What the predictions favor in an antibody against a Photobacterium cupin domain

The binder covers a patch of the target formed by the strand residues Thr12 to Tyr14, the loop from Gly19 to His27, the neighboring strand residues Val72 and Val74, and part of a helix from Val97 to Val104. The patch mixes greasy spots with polar and charged ones. The target is a cupin domain-containing protein from Photobacterium, and cupins are known for their beta-barrel fold.

Target sequence: MKASDGSGYIRTRYPDAEGAWQNSHYHISTYETYIVQSGRILFAELQDGKALIKELTENEVITVKPGVHHNVFVTPNTDLHTVKHGATQVNDWHTSVELDRLLVEQATGK

The binder is an antibody Fv, with its heavy chain marked H: and its light chain L:. Residues are numbered straight along each chain, not by an antibody scheme. Residues without a prefix belong to the target.

Starting binder: VH: EVQLVESGGGLVQPGGSLRLSCAASGFTISIREMHWVRQAPGKGLEWLGEIQIFDDNTDYADSVKGRFTISADTSKNTAYLQMNSLRAEDTAVYYCARGASSLPPLILKYWGQGTLVTVSS VL: DIQMTQSPSSLSASVGDRVTITCRASQDISDYLAWYQQKPGKAPKLLIYSADSLQSGVPSRFSGSGSGTDFTLTISSLQPEDFATYYCQQYDSLPLTFGQGTKVEIK

Computed backbone of the complex, before any changes:
Amino acid sequence: MKASDGSGYIRTRYPDAEGAWQNSHYHISTYETYIVQSGRILFAELQDGKALIKELTENEVITVKPGVHHNVFVTPNTDLHTVKHGATQVNDWHTSVELDRLLVEQATGK
Amino acid sequence: EVQLVESGGGLVQPGGSLRLSCAASGFTISIREMHWVRQAPGKGLEWLGEIQIFDDNTDYADSVKGRFTISADTSKNTAYLQMNSLRAEDTAVYYCARGASSLPPLILKYWGQGTLVTVSS
Amino acid sequence: DIQMTQSPSSLSASVGDRVTITCRASQDISDYLAWYQQKPGKAPKLLIYSADSLQSGVPSRFSGSGSGTDFTLTISSLQPEDFATYYCQQYDSLPLTFGQGTKVEIK
Repeated sequence: MKASDGSGYIRTRYPDAEGAWQNSHYHISTYETYIVQSGRILFAELQDGKALIKELTENEVITVKPGVHHNVFVTPNTDLHTVKHGATQVNDWHTSVELDRLLVEQATGK
Repeated sequence: EVQLVESGGGLVQPGGSLRLSCAASGFTISIREMHWVRQAPGKGLEWLGEIQIFDDNTDYADSVKGRFTISADTSKNTAYLQMNSLRAEDTAVYYCARGASSLPPLILKYWGQGTLVTVSS
Repeated sequence: DIQMTQSPSSLSASVGDRVTITCRASQDISDYLAWYQQKPGKAPKLLIYSADSLQSGVPSRFSGSGSGTDFTLTISSLQPEDFATYYCQQYDSLPLTFGQGTKVEIK
């Protein structure tokens, strides 16, 4: 879905009983802003070979710059908004195998 | 329990259109990617495309790009494959598939039972 | 696109035999390789991911090996229920691509 200025918008409503990670990725040119309307997320980003994790709750917001590998763990009964903004180009979305591996290791190594 | 159920297959004439559905249960589709894969009679598996629903990103195999469209309706927990300009070589069993959060991305852990599409005069 | 070539295209073996199927990628895919089993009339079933990691619930007679371009699926002692077609799939990059399949027939 696109706003009048070309920004993208996705709403995620998560009713499931258990939380889940999305897929780790990065954009070459797009910014992403996550807005927690209700519930809770864990926001992960790759820095210096490590997964750094922040918890966001109701009314909290975070913006991810292009090139930053990131993922989101969405908890039950979370209502999350994602705005994609800034320049858009072909082949902008890329998987982050490194971050996915680190997040799987953390889940199994708890 | 994670389940995927395809529907909407059938007989269609060349040049026609058909929309396949993939109803998911046991998980919310908006979190992980959904894939479409087909298998022509007596032939191997061919990946058609995927949608990263949480990021509204789609990718397609060259063989179907421009003719097929993958979409999702998160309120119905259902993914779709819109097939246009169908040709005889599109005759196949069509599967939807998805990964699991415990596995690396793009590995196809969960598969539906498949739905047959026959494109014939 | 990354091409995946399986060998052999088909084989016949007896219960208890050791069966080896190979898969070659047209370029280095590290260990981003999965193996699937498909029985007639059924959807594929994931056996192996990351070249050598056994999926939960898959019998230990199945194993995988390799990295780079050359990969192997081994069934150490073939069972009657292993009659199926086997596919490798690379997931290093899109488009995802499968090998052409190896049909295993049990005598």

In the starting model, H:Ile31 packs against Tyr14, Ala20, Gln22 and Val74, while H:Phe54 covers Gln22, Asn23 and His25. H:Glu33 hydrogen-bonds to Asn23, and H:Asp55 pairs with Lys84. Structures and effects alike are computed by a structure prediction model, and no experiment confirms them. Each step below is compared with the template, the best design so far.

Q: Step 1 makes two changes in the heavy chain's first and second binding loops, H:Ile31Leu + H:Phe54Tyr, at the two hydrophobic contacts just described. I'd be very thankful if you could tell me whether this variant is predicted to lose or gain affinity relative to the template.

A: It is predicted to lose affinity, by a large margin, and the template stays. The model cannot place the variant reliably, so no new contacts can be read. Both changes are modest in size, and the contacts don't show which one matters.

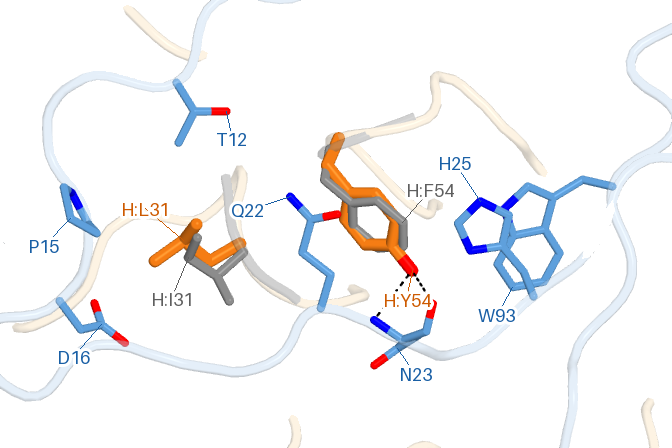
Close-up of H:Ile31Leu + H:Phe54Tyr, with the old side chains gray, the new ones orange and the target's Thr12, Pro15, Asp16, Gln22, Asn23, His25 and Trp93 blue. These views use one predicted model apiece and draw its polar contacts as dashes; only those that persist from model to model count as bonds in the text.

Q: Step 2 returns to those two positions and adds one in the third heavy loop: H:Ile31Val + H:Phe54Met + H:Lys109Asp. H:Lys109 has no steady contact with the target. Briefly: the triple change and predicted binding?

A: Improves it, and this variant becomes the template. The predicted pose shifts. H:Met54 now lies among Thr12, Gln22, Tyr34, Val72, Val74 and Leu80, while H:Val31 keeps Tyr14 and Val74 and adds a backbone hydrogen bond to Gln22. H:Ser30 and H:Ser101 gain hydrogen bonds to the backbones of Arg13 and Trp21; H:Arg32 lets go of Gln22 and Asn23. A flexible, greasy methionine probably suits that hydrophobic pocket, but the three changes came together and the credit can't be divided.

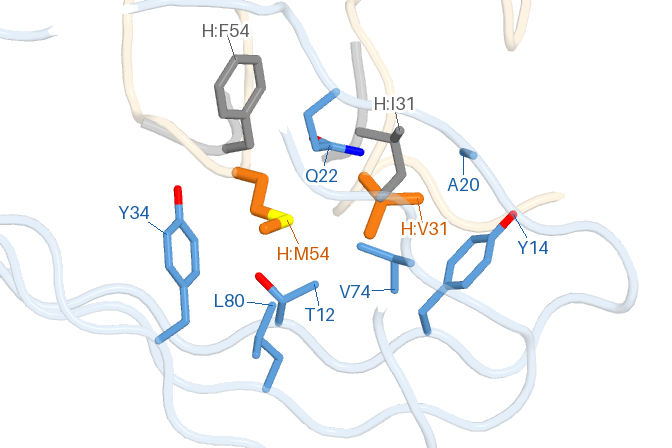
Close-up of H:Phe54Met + H:Ile31Val, with the target's Thr12, Tyr14, Ala20, Gln22, Tyr34, Val74 and Leu80.

Q: Step 3 combines H:Val31Thr + H:Ser101Trp + L:Tyr32Gln. In the template, H:Val31 touches Tyr14, Val74 and Gln22; H:Ser101, in the third heavy loop, rests on Ala20 and bonds to the backbone of Trp21; L:Tyr32, in the first light loop, packs on Arg101. Hypothetically, would this make the binder worse at binding the target or better?

A: Much worse, by prediction, so the template is kept. No dependable placement emerges. Tryptophan is far bulkier than serine and may not fit beside Ala20, but the other two changes could share the blame.

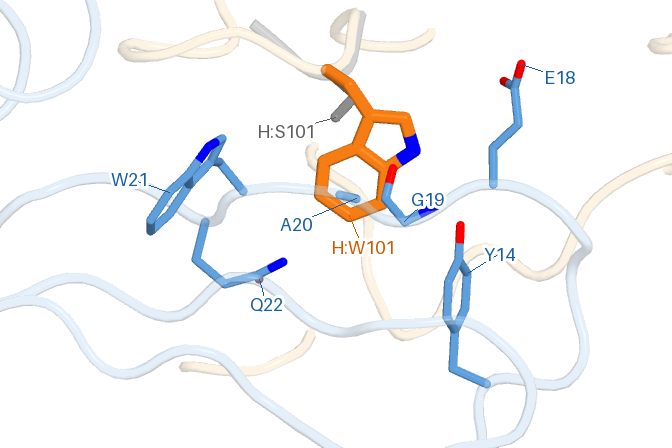
Close-up of H:Ser101Trp laid onto the earlier design's pose, with the target's Tyr14, Glu18, Gly19, Ala20, Trp21 and Gln22.

Q: Step 4 is a single change in the second heavy loop, H:Asp56Tyr, where the aspartate packs on Ile10. Relative to the template, is the variant predicted to be a tighter or a looser binder of the target?

A: Neither; predicted affinity matches the template, which is retained. H:Tyr56 only grazes Lys2 and Ile10. The larger aromatic ring finds little to hold, which may be why it changes so little.

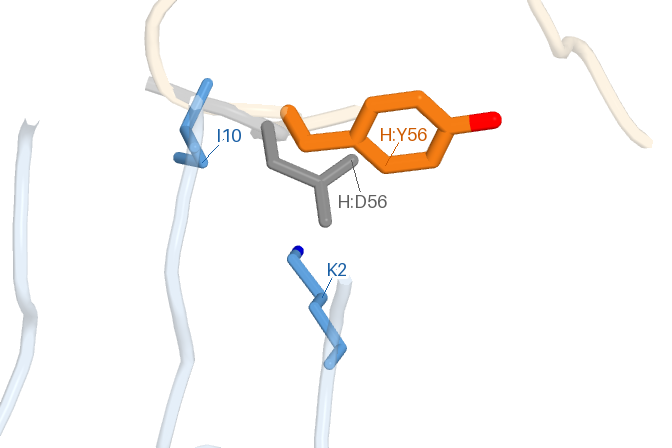
Close-up of H:Asp56Tyr, with the target's Lys2 and Ile10.

Q: Step 5 tries H:Leu103Ile in the third heavy loop. The leucine packs against Trp21, Asp100, Leu103 and Val104. Is this variant predicted to lose or gain affinity relative to the template?

A: Neither gain nor loss is predicted, and the template stays. H:Ile103 touches the same four residues. Elsewhere H:Arg32 gains a salt bridge with Glu18, while H:Ser101 drops its bond to the Trp21 backbone. Leucine and isoleucine are equally greasy and equal in size, which likely explains the tie.

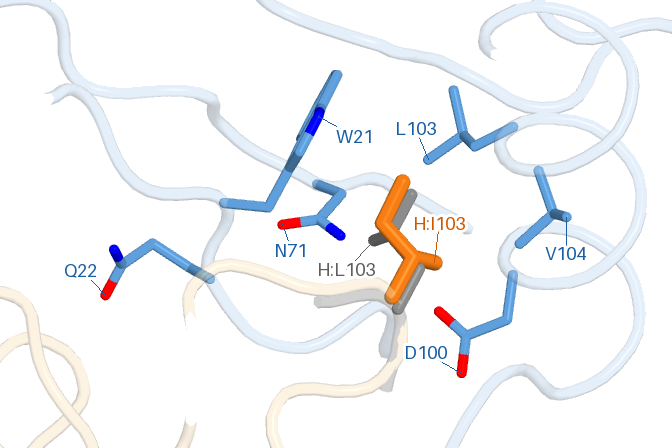
Close-up of H:Leu103Ile, with the target's Trp21, Gln22, Asn71, Asp100, Leu103 and Val104.

Q: Step 6 joins H:Asp55Leu + H:Asn57Tyr + H:Pro104Ile. H:Asp55 bonds through its backbone to Lys84 but sits near the like-charged Glu32; H:Asn57 packs on Trp93 and H:Pro104 on Asp100. Briefly: these changes and predicted binding?

A: Impairs it, heavily, and the template is unchanged. The model gives no pose worth reading. Leucine removes a negative charge near Lys84, which may hurt, but nothing here separates the three changes.

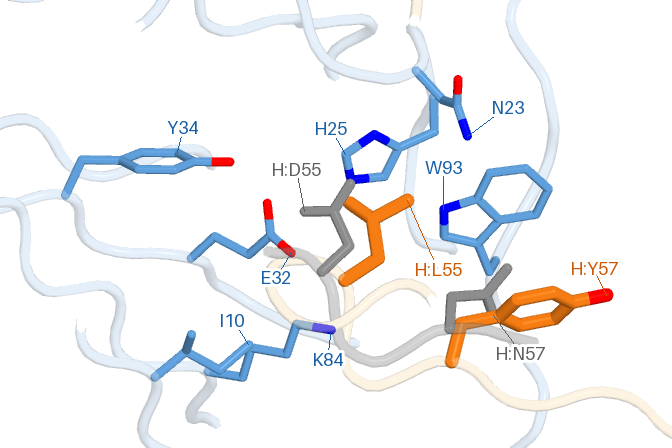
Close-up of H:Asp55Leu + H:Asn57Tyr, with the target's Ile10, Asn23, His25, Glu32, Tyr34, Lys84 and Trp93.

Q: Step 7 pairs H:Ser30Ala + H:Leu103Gly. The serine's side chain bonds to the backbone of Arg13, and the leucine packs on Trp21, Asp100, Leu103 and Val104. Hypothetically, would the pair make this binder worse or better?

A: Far worse, the prediction says, and the template holds. The variant's placement is too uncertain to list contacts. Alanine cannot make the serine's side-chain bond and glycine has no side chain to pack, so either loss, or both, could be responsible.

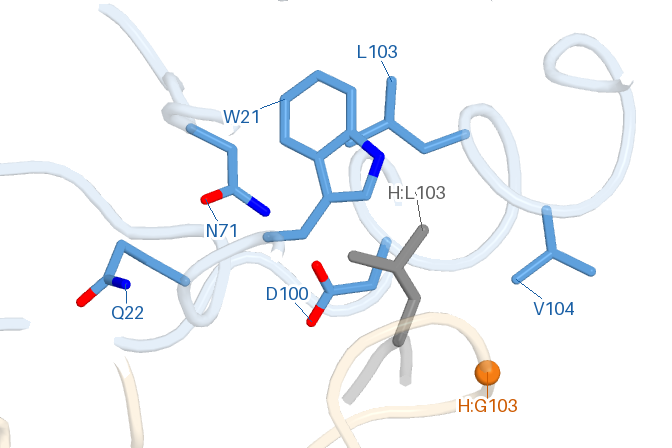
Close-up of H:Leu103Gly, with the target's Trp21, Gln22, Asn71, Asp100, Leu103 and Val104.

Q: Step 8 tests H:Met54Ile alone. The methionine reaches Thr12, Gln22, Tyr34, Val72, Val74 and Leu80. Is the variant predicted to be a tighter or a looser binder than the template?

A: Looser, by prediction, so the template remains. H:Ile54 packs only on Gln22. H:Asp55 gains hydrogen bonds to His25 and Trp93, but H:Ser101 loses the one to the Trp21 backbone. Isoleucine is just as greasy but shorter, and probably can't reach as far into the pocket.

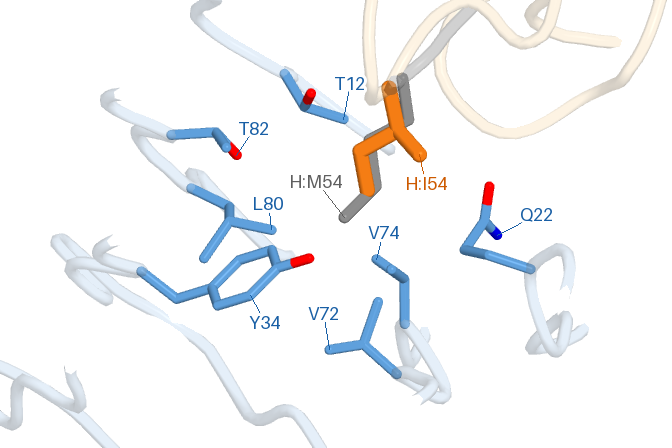
Close-up of H:Met54Ile, with the target's Thr12, Gln22, Tyr34, Val72, Val74, Leu80 and Thr82.

Q: Step 9 makes H:Ser101Met + L:Tyr32Gln. The serine still rests on Ala20 and bonds to the Trp21 backbone, and L:Tyr32 still packs on Arg101. Does the pair lose or gain predicted affinity relative to the template?

A: It loses affinity, and the predicted drop is large; the template stays. Again there is no trustworthy pose. Methionine is bulkier than serine and lacks its hydroxyl, a plausible problem, yet the light-chain change may be equally to blame.

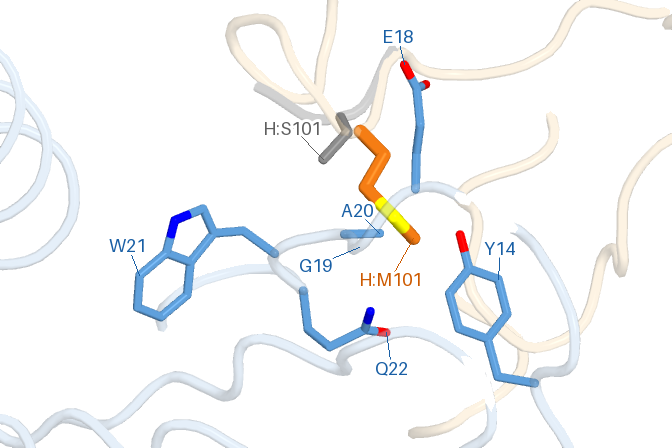
Close-up of H:Ser101Met laid onto the earlier design's pose, with the target's Tyr14, Glu18, Gly19, Ala20, Trp21 and Gln22.

Q: Step 10 is H:Glu33Gln, in the first heavy loop, where the glutamate packs on Asn23 and hydrogen-bonds to it. Briefly: this change and predicted binding?

A: Improves it, and H:Gln33 enters the template. Its listed contacts are the same as before, so they don't explain the gain. The clear difference is charge: a neutral amide may suit this polar spot better than an acid.

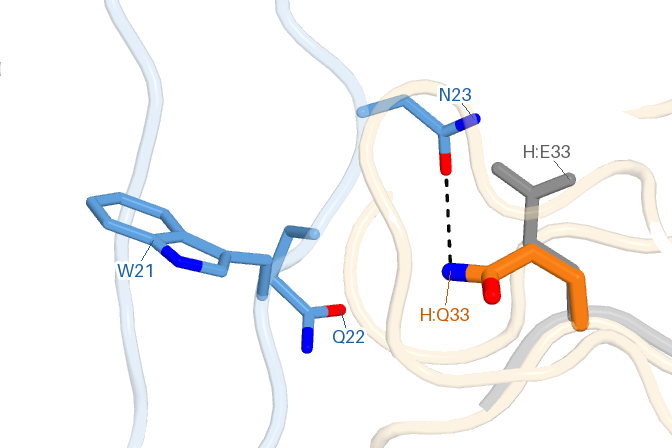
Close-up of H:Glu33Gln, with the target's Trp21, Gln22 and Asn23.

Q: Step 11 is H:Gln52Arg, in the second heavy loop. The glutamine packs on Asn23 and Trp93. Hypothetically, would arginine make this binder worse or better?

A: Better, according to the prediction, and the change is carried forward. H:Arg52 packs on the same two residues, so the contacts leave the gain unexplained. A longer, positively charged side chain may simply suit the surroundings.

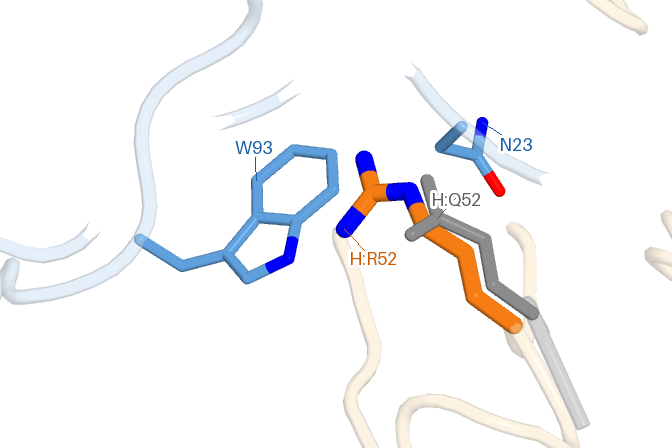
Close-up of H:Gln52Arg, with the target's Asn23 and Trp93.

Q: Step 12 combines H:Gln33Glu + H:Pro105Arg, restoring the earlier acid and altering a third-loop proline that packs on Asn23. H:Gln33 packs on Asn23 and bonds to it. Is the variant predicted to be tighter or looser than the template?

A: Looser, in the model's estimate, and the template is kept. H:Glu33 keeps its bond to Asn23 but not the packing. H:Arg105 bonds to the Trp21 backbone and packs on Gln22 and Asn23. The returning negative charge may outweigh these new contacts, though the pair doesn't prove it.

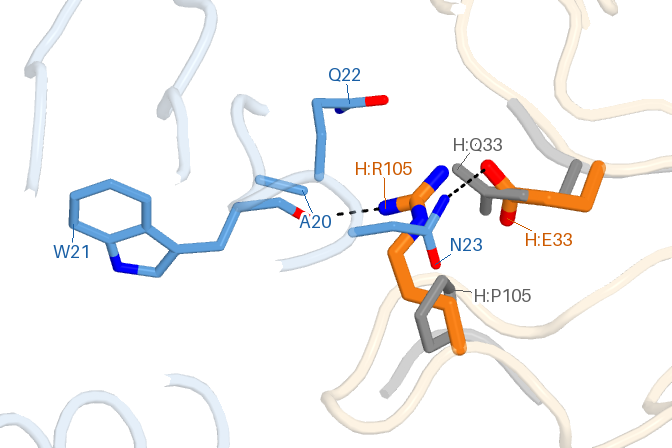
Close-up of H:Pro105Arg + H:Gln33Glu, with the target's Ala20, Trp21, Gln22 and Asn23.

Q: Step 13 is H:Gln33Met alone, at the same glutamine that packs on and bonds to Asn23. Does it lose or gain predicted affinity relative to the template?

A: It loses affinity, with a large predicted drop, and the template stays. H:Met33 still packs on Asn23 but makes no hydrogen bond. H:Asp55 gains a salt bridge with Lys84 and a bond to Trp93, while H:Arg52 loses Asn23. The missing polar partner for Asn23 is the likely cause.

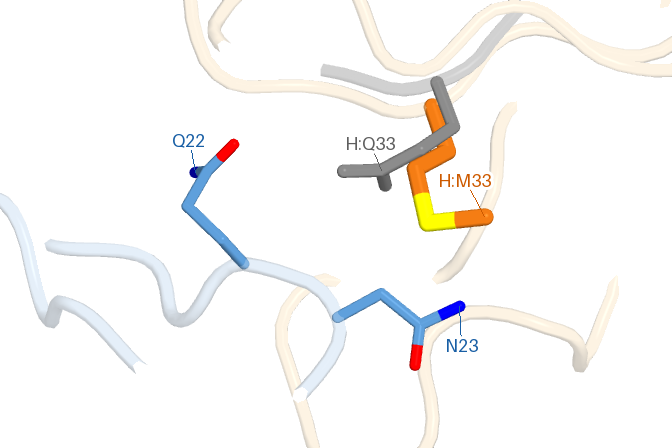
Close-up of H:Gln33Met, with the target's Gln22 and Asn23.

Q: Step 14 joins H:Gln33Glu + H:Ile53Pro + H:Met54Ile. H:Gln33 holds Asn23, H:Ile53 merely brushes Ile10, and H:Met54 fills the pocket around Val72, Val74 and Leu80, also touching Thr12, Gln22 and Tyr34. Briefly: the trio and predicted binding?

A: Impairs it, severely, so the template is unchanged. The prediction settles on no clear pose. Shortening H:Met54 may again cost pocket contacts, but the individual shares are unknown.

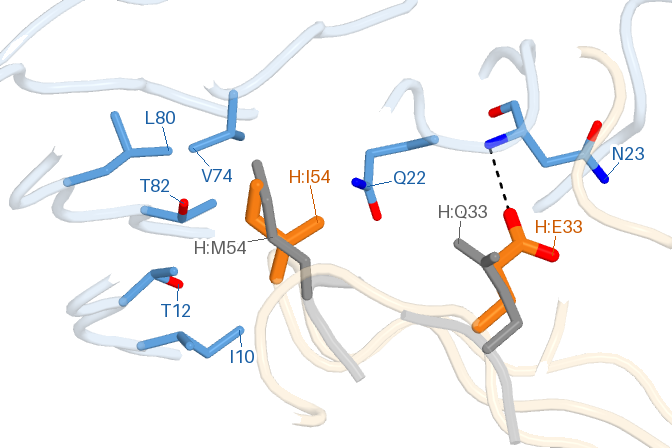
Close-up of H:Met54Ile + H:Gln33Glu, with the target's Ile10, Thr12, Gln22, Asn23, Val74, Leu80 and Thr82.

Q: Step 15 is H:Arg52Asp, replacing the arginine that packs on Asn23 and Trp93. Hypothetically, would this make the binder worse or better?

A: Worse, by prediction, and the template remains. H:Asp52 makes only slight contact with Gln22, Asn23 and Trp93, and H:Gln33 no longer packs on Asn23. H:Asp55 gains links to His25, Lys84 and Trp93, evidently without making up the difference. Aspartate is shorter and reverses the charge; either could explain the loss.

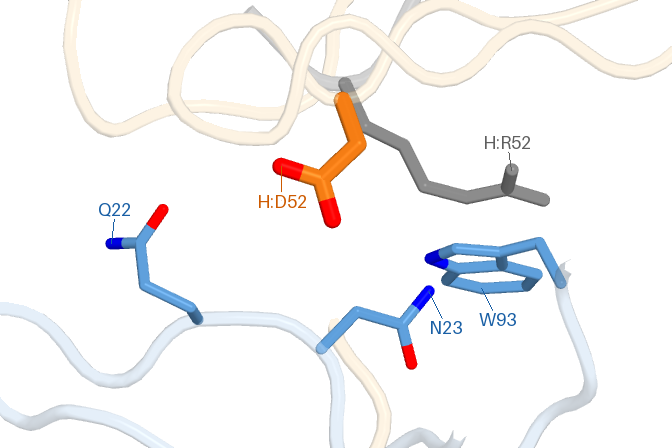
Close-up of H:Arg52Asp, with the target's Gln22, Asn23 and Trp93.

Q: Step 16 pairs H:Asn57Ser + H:Pro105Arg. The asparagine packs on Trp93 and the proline on Asn23. Is this variant predicted to be a tighter or a looser binder than the template?

A: Tighter, by prediction, and it becomes the template. The new side chains touch little: H:Ser57 skims Lys84 and Trp93, and H:Arg105 skims Asn23. Elsewhere H:Val31 gains Ala20, H:Asp55 gains a salt bridge with Lys84, and H:Ser101 forms a backbone-to-backbone bond with Trp21. H:Arg52 loses Asn23 and H:Leu103 loses Asp100. The gain may come through these neighbors, but neither change can claim it alone.

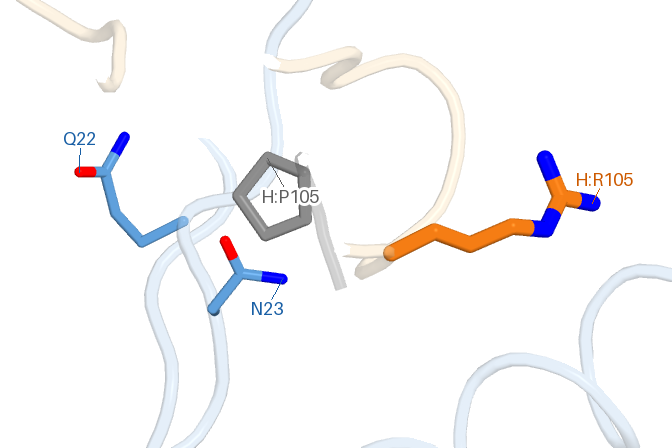
Close-up of H:Pro105Arg, with the target's Gln22 and Asn23.

Q: Step 17 makes H:Arg52Glu + H:Ile53Val + H:Asp55Glu. H:Arg52 packs on Trp93, H:Ile53 barely meets Ile10, and H:Asp55 contacts Lys84 and Trp93 while sitting near Glu32. Does the trio lose or gain predicted affinity relative to the template?

A: It loses affinity, by a large predicted margin, and the template stands. Yet contacts increase: H:Glu52 bonds to Asn23 and packs on Gln22, Asn23 and Trp93, while H:Glu55 keeps Lys84 and adds His25 and Tyr34. H:Val53 has no steady contact. The contacts don't explain the fall; reversing the charge at H:52 is one possible cause.

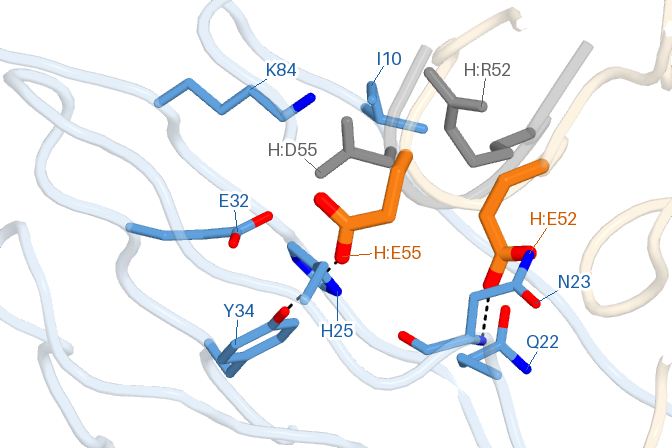
Close-up of H:Asp55Glu + H:Arg52Glu, with the target's Ile10, Gln22, Asn23, His25, Glu32, Tyr34 and Lys84.

The best design overall is the one from step 16, predicted to bind far better than the start. It carries H:Ile31Val, H:Glu33Gln, H:Gln52Arg, H:Phe54Met, H:Asn57Ser, H:Pro105Arg and H:Lys109Asp.

Final binder: VH: EVQLVESGGGLVQPGGSLRLSCAASGFTISVRQMHWVRQAPGKGLEWLGEIRIMDDSTDYADSVKGRFTISADTSKNTAYLQMNSLRAEDTAVYYCARGASSLPRLILDYWGQGTLVTVSS VL: DIQMTQSPSSLSASVGDRVTITCRASQDISDYLAWYQQKPGKAPKLLIYSADSLQSGVPSRFSGSGSGTDFTLTISSLQPEDFATYYCQQYDSLPLTFGQGTKVEIK

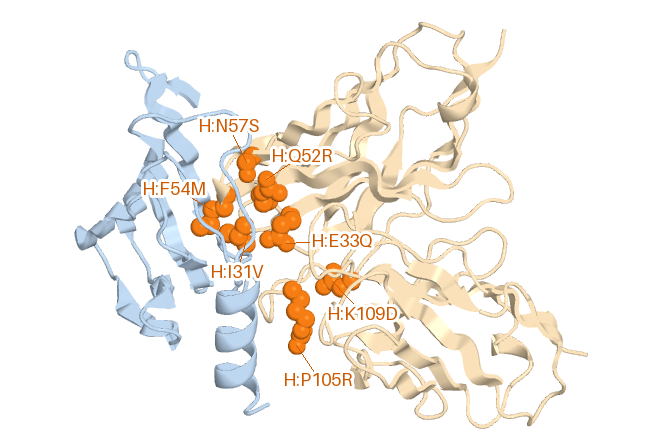
The whole final complex, with the target pale blue, the binder pale orange and the side chains that differ from the start shown as orange spheres.

What does this target want from a binder? The predictions favor a long, flexible, greasy side chain at H:54, facing Val72, Val74 and Leu80; methionine serves, and shorter isoleucine does worse on its own. At H:33 they favor a neutral side chain that can hydrogen-bond to Asn23: glutamine beats glutamate, and methionine fails badly. At H:52, near Trp93, arginine is preferred to glutamine, and aspartate is best avoided; glutamate also looks risky, though it was tried only alongside other changes.

Some lessons are less certain. Valine at H:31 belongs to a successful group, while leucine and threonine appear only in groups that fail. Small H:Ser101 sits well by Ala20 and Trp21, and the bulky replacements fail, but always together with the loss of L:Tyr32. At H:103, leucine and isoleucine serve equally against the helix; glycine fails in company with the loss of H:Ser30. H:Asp55 is worth keeping for Lys84, since its replacements fall only in mixed groups. H:56 tolerates aspartate or tyrosine. Serine at H:57 with arginine at H:105 helps as a pair, so neither is a proven gain by itself. Above all, added contacts alone do not guarantee a better prediction: charge and fit seem to matter as well.